# Changing a helical minibinder against an Asp23/Gls24 protein

The target was an Asp23/Gls24 family envelope stress response protein from Bacillota, possibly a single domain of it.

Target sequence: MEKALQFRSADVGTVHISDDVVGTIAGLAASEVAGVAGMSGVSLVEMLGKRNLSKGVKVTVGEKEAAVDLYVVLEYGFKIPEVALKVQENVRSAIETMTGLQVVEVNVYVQSVSVHEPKEEETRLR

The binder was a 90-residue miniprotein.

Starting sequence: SELPRLVAEAIELMKELKDADEDEREEVVEEILEVLDRIAELKEEIGERKQKRVFRFLRVLLDSIFEELGLEDSELAKRIKEFFERVESQ

Predicted starting complex, target first:
């Protein structure tokens, strides 16, 4: 799959949206969804400094479209199918809004379910 | 539309901010604020709802970077927060 790269990007004739930009958008959009505890093995800041070859987000970016694979950790007590659907919807919306790319698929892989930490319960913000 | 280019530019500048030395940070923050101003100017072109979504996204990224750097209470972080609070109140 061809990636949109701008490594020699003094070329102002075209703007290519890199896969790490799309991956960052995808990761944040997934994390916004209630029931998502986080991305597998990647913080949002770490995603900014790397290609999304790490475990949390895999992105394929074409000329006009994108495909995203998300590897998420969910919070205990949420309905997995409902959370996954909301992740798909929010990620598609975020990428299309911010990049103009057509999202052809968003695949959500639930890697694990986070059990309530031993500390005091911390309620998600609404 | 300029929005995709501006979003990409903002994210690239955020990567620079994360790696910047202390004496380079103010200049990088100024460049980020210039890009954010450019996005704010697109309000009529892209609509209020889309603009708010973009700013919410960028604010979360910047807050995460300042927290990672231990600078969440710095003057630079306050300037960024003041920008977002201003545009969100509109």
């Amino acid at each position: 799959m061809e990636k949109a790269l701008q490594f020699r990007s003094a070329d102002v004739g075209t703007v290519h949206i890199s896969d790490d930009v799309v991956g960052t958008i995808a990761g944040l959009a997934a994390s916004e969804v209630a029931g998502v505890a986080g991305m597998s093995g990647v913080s949002l800041v770490e995603m900014l400094g790397k290609r999304n070859l790490s475990k949390g987000v895999k992105v394929t970016v074409g000329e006009k479209e994108a495909a995203v694979d998300l590897y998420v950790v969910l919070e205990y007590g949420f309905k997995i199918p409902e959370v996954a659907l909301k992740v798909q919807e929010n990620v598609r919306s975020a990428i299309e809004t911010m990049t103009g790319l057509q999202v052809v698929e968003v695949n959500v892989y639930v890697q694990s379910v986070s059990v309530h930490e031993p500390k005091e319960e911390e309620t998600r913000l609404r | 539309s300029e929005l995709p280019r501006l979003v990409a530019e903002a994210i690239e500048l955020m990567k620079e901010l994360k790696d910047a030395d202390e004496d380079e940070r103010e200049e990088v923050v100024e460049e980020i604020l210039e890009v954010l101003d450019r996005i704010a100017e697109l309000k009529e072109e892209i609509g209020e709802r889309k603009q708010k979504r973009v700013f919410r996204f960028l604010r979360v990224l910047l807050d995460s970077i300042f927290e990672e750097l231990g600078l969440e209470d710095s003057e630079l972080a306050k300037r960024i927060k003041e920008f977002f609070e201003r545009v969100e109140s509109q």

The site was largely helical, with target V21, I25, L28, A94 and M98 offering nonpolar surface and target D20 and E32 offering negative charge. The binder met it with helices 1 and 3.

All structures and binding effects here were predicted by computer, not measured in a laboratory. Each round made changes to the best binder so far, called the incumbent.

## Round 1: K15V+L61Y

Binder K15, in helix 1, formed a salt bridge with target D20 and touched target L48. Binder L61, in helix 3, lay against target T24 and L28. When modeled, K15V+L61Y appeared to impair binding.

V15 made no stable contact, Y61 kept only target T24, and the binder shifted. Either the lost charge or the larger, polar ring could have been responsible.

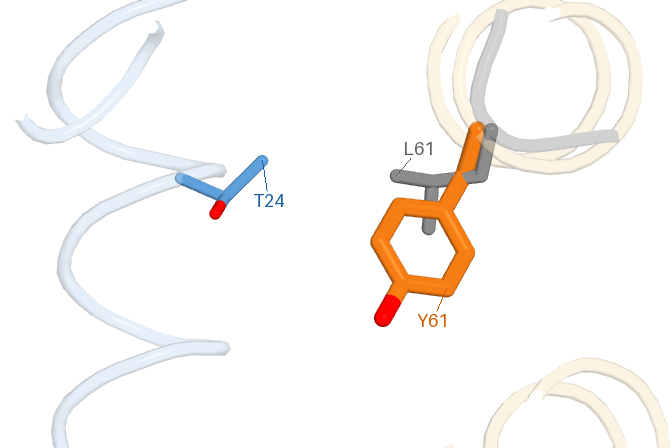
L61Y near target T24, with the old binder laid onto the new pose (in close-ups, old side chains are gray, new ones orange and target residues blue). Each close-up shows one of several predicted models, with close polar atoms joined by dashes; the text follows the consensus of the predictions, so the two can differ.

## Round 2: A8S+V60R

Binder A8, in helix 1, grazed target I17, and binder V60, in helix 3, rested on target L28. A8S+V60R gave a likely better binder and became the incumbent.

S8 met target V21. R60 still covered target L28 and hydrogen-bonded to its backbone and to target S31. Arginine's nonpolar stem and polar tip plausibly suited this spot, although neither change was tested alone.

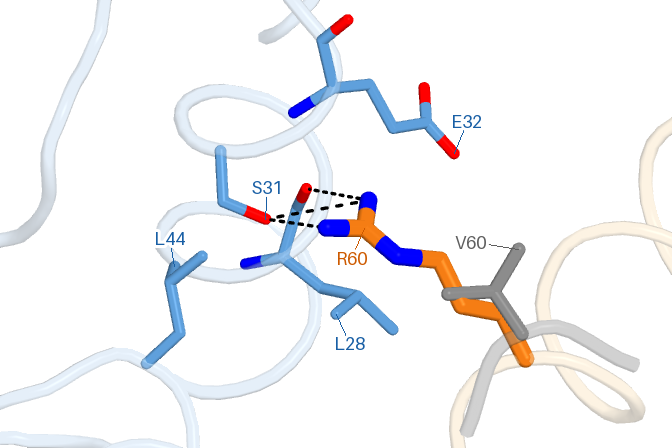
V60R with target L28, S31, E32 and L44.

## Round 3: I11R+F57Y

Binder I11 sat against target V21, T24 and I25, and binder F57 against target I25, L28 and M98. With I11R+F57Y, predicted affinity fell sharply.

No reliable pose emerged. Burying a charge or a hydroxyl among these mostly nonpolar residues was probably costly, since both give up favorable interactions with water.

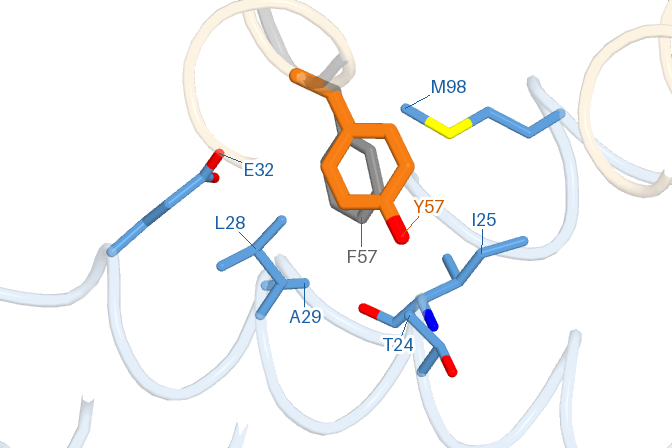
F57Y laid onto the earlier pose, near target I25, L28 and M98.

## Round 4: K18N+K50Y

Binder K18 brushed target G49, while binder K50 leaned on target T97. The modeled K18N+K50Y appeared to weaken binding.

N18 only skimmed target V45 and G49, and Y50 retained target T97. These similar contacts did not explain the loss.

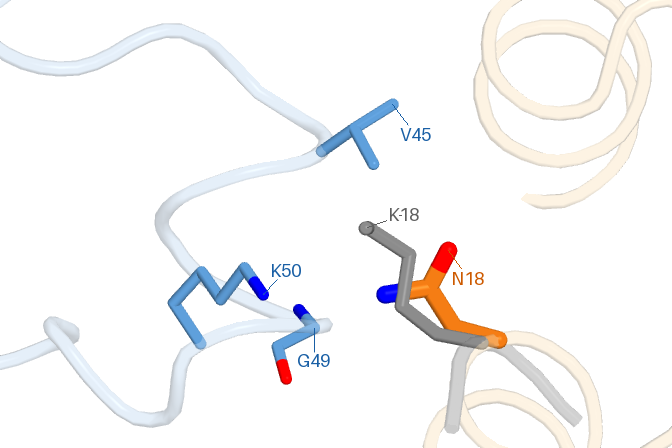
K18N with target V45, G49 and K50.

## Round 5: K15R+E68D

Binder K15 paired with target D20, and binder E68 touched target V45. K15R+E68D was predicted to be on par with the incumbent, which stayed.

R15 kept the salt bridge and added packing and a backbone hydrogen bond at target L48, while D68 still met target V45. Both changes conserved charge, perhaps explaining the tolerance.

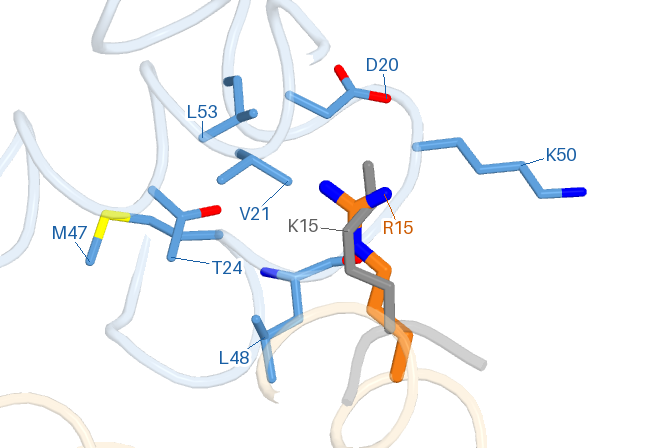
K15R with target D20, V21, T24 and L48.

## Round 6: D19K+R53H

Binder D19 had no lasting contact, whereas binder R53 hydrogen-bonded to target N90 and S93 and lay on A94. With D19K+R53H, computed affinity dropped steeply.

K19 remained unengaged, H53 settled on target M98, and binder S8 left target V21. Histidine may have fitted poorly, or the charge reversal at 19 may have disturbed the binder itself.

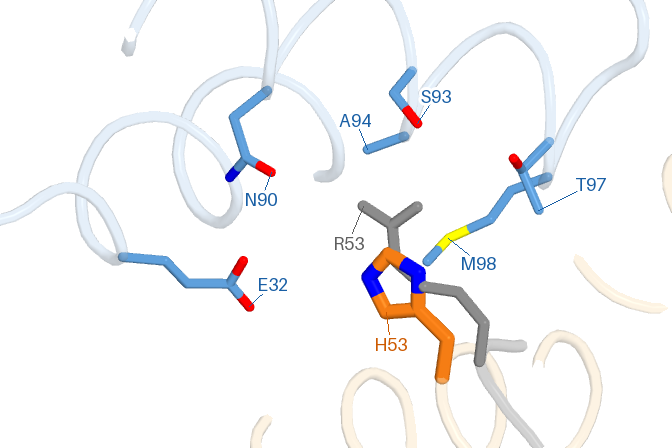
R53H with target N90, S93, A94 and M98.

## Round 7: S1E+D19A

Neither S1, at the binder's terminus, nor D19, in helix 1, held a steady target contact. S1E+D19A gave a likely poorer binder than the incumbent.

E1 just reached target V12 and V15, and A19 stayed unengaged, leaving the decline unexplained.

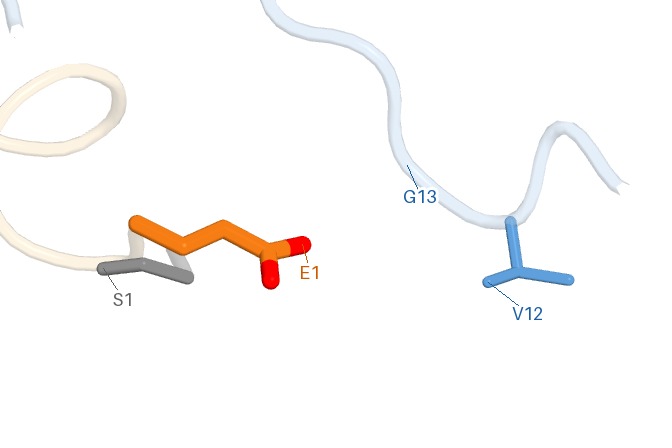
S1E with target V12 and G13.

## Round 8: P4V+V54S

Binder P4, early in helix 1, rested on target T99, and binder V54, in helix 3, grazed target T97 and M98. With P4V+V54S, predicted affinity fell greatly.

V4 added target I17, while S54 only brushed target M98. The contacts hardly accounted for so large a loss; serine may have weakened nonpolar packing around helix 3.

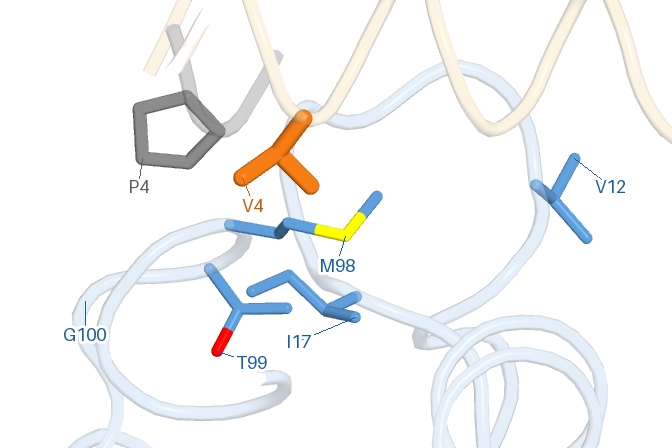
P4V with target I17, M98 and T99.

## Round 9: R53L+S64I

Binder R53 engaged target N90, S93 and A94, while binder S64 had no stable partner. As modeled, R53L+S64I left binding about the same and was not kept.

L53 lightly touched target M98, as I64 did target L28, L44 and V45. The arginine's hydrogen bonds therefore seemed dispensable, unless I64 compensated.

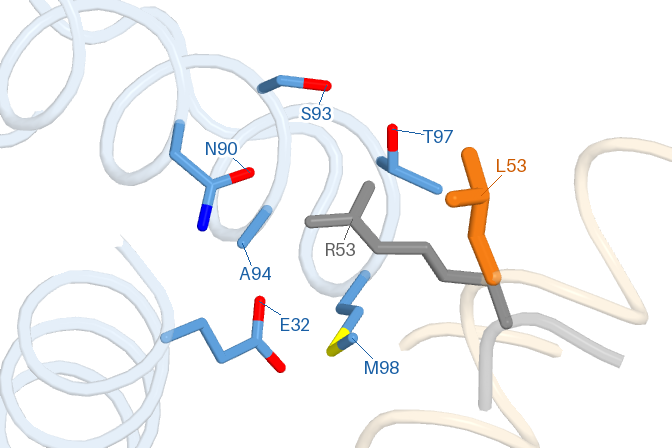
R53L with target N90, S93, A94 and M98.

## Round 10: V7M+E68V

Binder V7 contacted target M98, and binder E68 contacted target V45. V7M+E68V was expected to roughly match the incumbent, which remained.

Both new residues kept the same partners, suggesting some latitude in size at 7 and charge at 68.

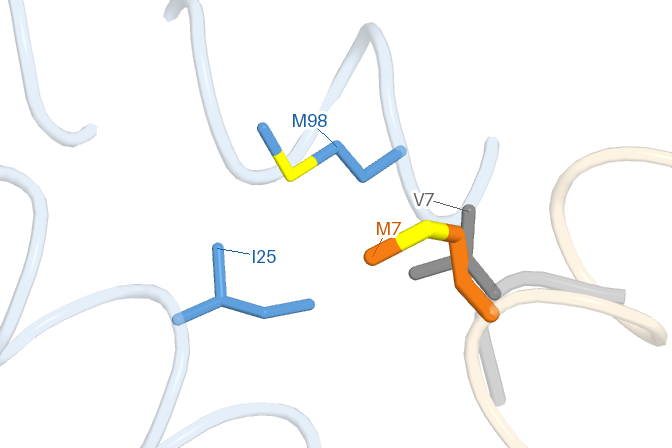
V7M with target I25 and M98.

## Round 11: I11N+R60V

Binder I11 covered target V21, T24 and I25, and binder R60 held target L28 and S31. With I11N+R60V, computed affinity plunged.

The binder shifted, N11 kept only target V21, V60 moved to target L53, and the salt bridge to target D20 broke. Losing nonpolar bulk and hydrogen bonds together probably loosened both helices' hold.

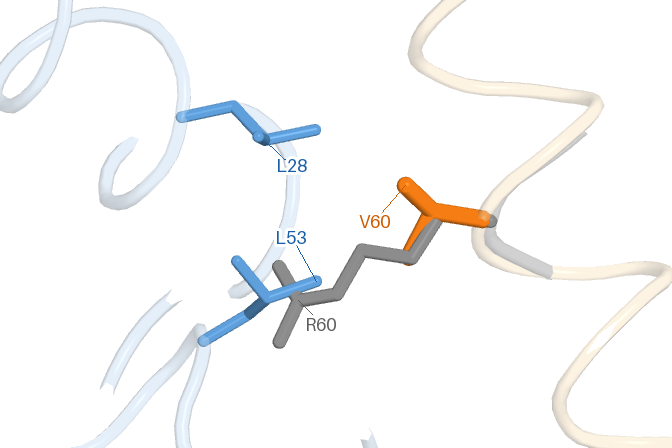
R60V with target L28 and L53, the old binder laid onto the new pose.

## Round 12: V54N+R60I

Binder V54 skimmed target T97 and M98, and binder R60 hydrogen-bonded to target L28 and S31. In the model, V54N+R60I appeared to impair binding.

N54 met target M98, and I60 covered target L28 without hydrogen bonds. This hinted that arginine's polar tip mattered, though a polar residue at 54 could also have hurt.

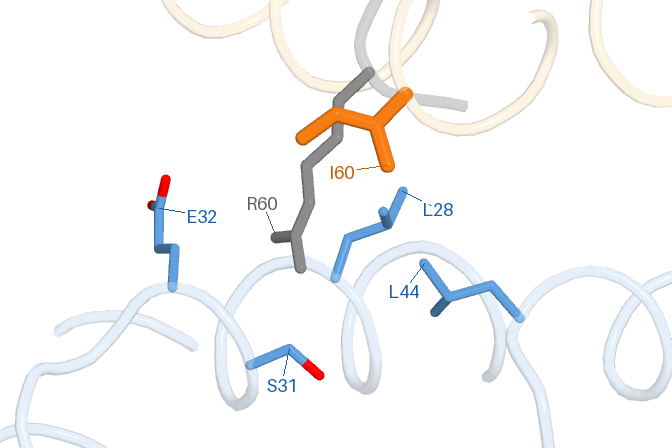
R60I with target L28, S31, E32 and L44.

## Round 13: K18R+K50S

Binder K18 grazed target G49, and binder K50 lay on target T97. K18R+K50S was likely level with the incumbent and was set aside.

R18 hydrogen-bonded to the backbone of target V45 and L48, but S50 scarcely reached target T97, and helix 1 lost some packing at target V21 and I25. Gains and losses may have canceled.

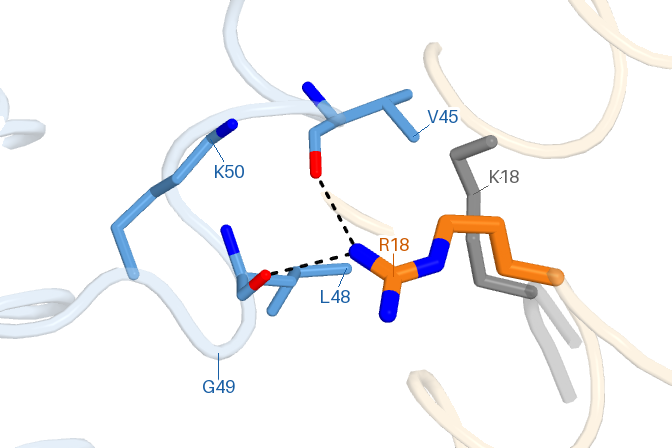
K18R with target V45, L48, G49 and K50.

## Round 14: R53L+F57I

Binder R53 engaged target N90, S93 and A94. One helical turn along, binder F57 covered target I25, L28 and M98. With R53L+F57I, predicted affinity rose sharply, making this the incumbent.

L53 nestled against target S93, A94, T97 and M98, and I57 against target L28, A29 and M98. Binder V54 and L58 also closed onto M98. Since R53L had brought no gain alongside S64I, the smaller residue at 57 may have let helix 3 and its leucine seat more snugly. F57I was not tested alone, however.

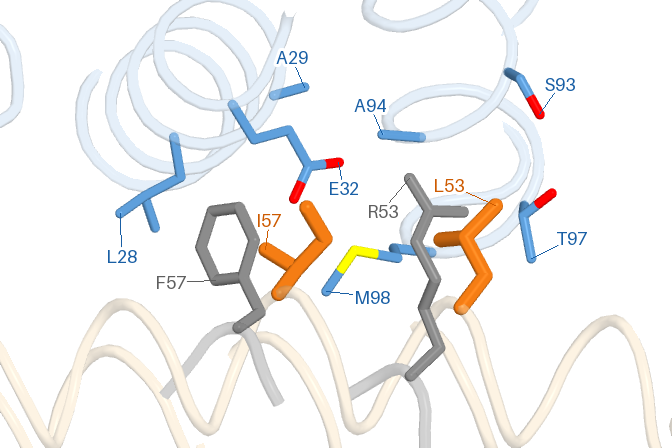
R53L+F57I with target L28, A29, S93, A94, T97 and M98.

## Round 15: K15V+L61F

Binder K15 paired with target D20, and binder L61 touched target L28. Modeling K15V+L61F left binding essentially unaffected, so the incumbent stayed.

V15 lost the salt bridge, while F61 spanned target T24 and L28. The bridge thus seemed replaceable, and tyrosine's hydroxyl became a suspect in round 1, albeit in a different background.

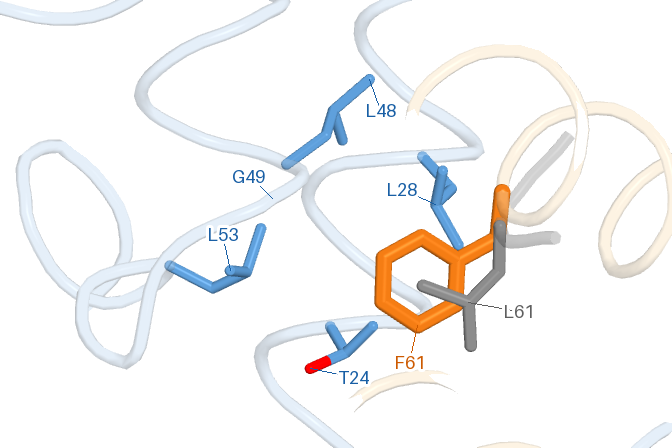
L61F with target T24, L28 and L48.

## Round 16: K18T+I57Y

Binder K18 now lacked a steady contact, and binder I57 sat on target L28, A29 and M98. K18T+I57Y was predicted to bind more poorly than the incumbent.

T18 touched target V45, and Y57 hydrogen-bonded to target E32 and N90. However, binder L53 lost target A94 and binder R56 lost its packing against target E32, suggesting that the ring crowded its neighbors.

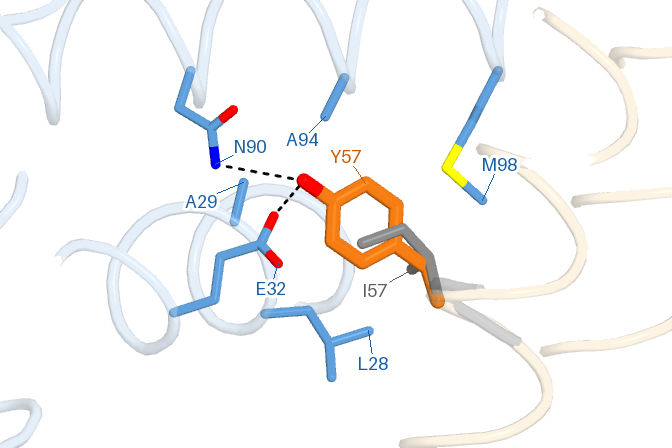
I57Y with target L28, E32, N90 and M98, the old binder laid onto the new pose.

## Round 17: E9M+R60F

Binder E9 had no stable partner, while binder R60 lay along target L28, S31 and E32, hydrogen-bonding to S31. With E9M+R60F, computed affinity fell steeply.

The binder adopted a different pose, with M9 on target L5 and F60 on target T24 and L53. Losing arginine's hydrogen bonds while adding nonpolar surface may have favored this rearrangement.

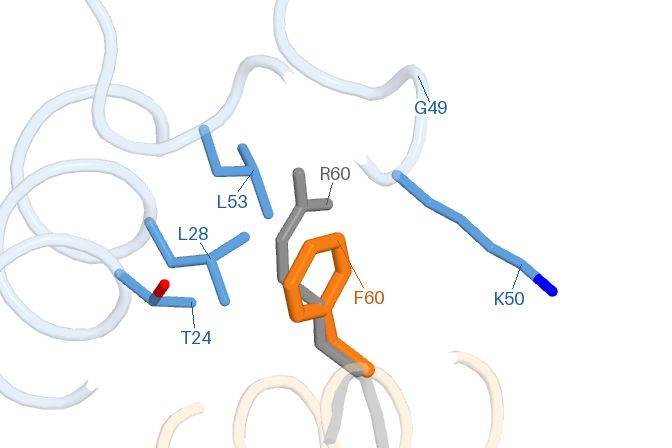
R60F with target T24, L28 and L53, the old binder laid onto the new pose.

## What the predictions favored

The best design carried A8S+R53L+F57I+V60R. It had a confidently modeled interface and was predicted to bind far better than the start.

Final sequence: SELPRLVSEAIELMKELKDADEDEREEVVEEILEVLDRIAELKEEIGERKQKLVFRILRRLLDSIFEELGLEDSELAKRIKEFFERVESQ

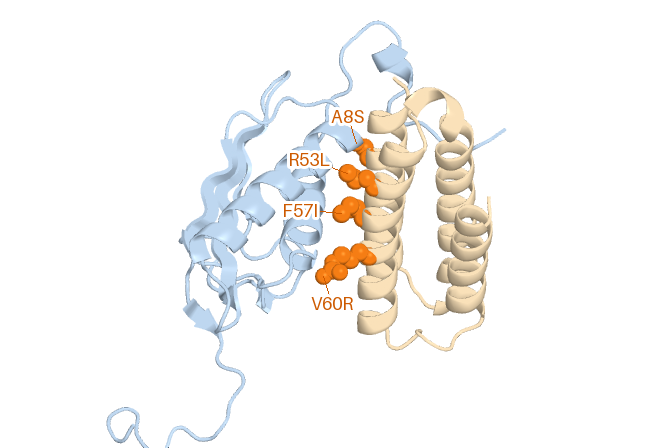
The final complex, with the target pale blue, the binder pale orange and side chains differing from the start as orange spheres.

The predictions favored an interface centered on binder helix 3. Leucine at 53 and isoleucine at 57 together covered the surface around target L28, A94 and M98, supported by binder V54 and L58. Arginine at 60 supplied both packing and hydrogen bonds at target S31, and binder R56 paired with target E32.

On helix 1, nonpolar I11 covered target V21, T24 and I25, while binder P4 and V7 met target T99 and M98, respectively. Binder K15 paired with target D20 but could be replaced, as could binder V7 and E68.

Because changes came in pairs, individual blame remained uncertain. The predictions disfavored designs with polar residues at binder positions 11 or 54, tyrosine at 57 or 61, histidine at 53, nonpolar replacements for R60, or substitutions at P4 or D19.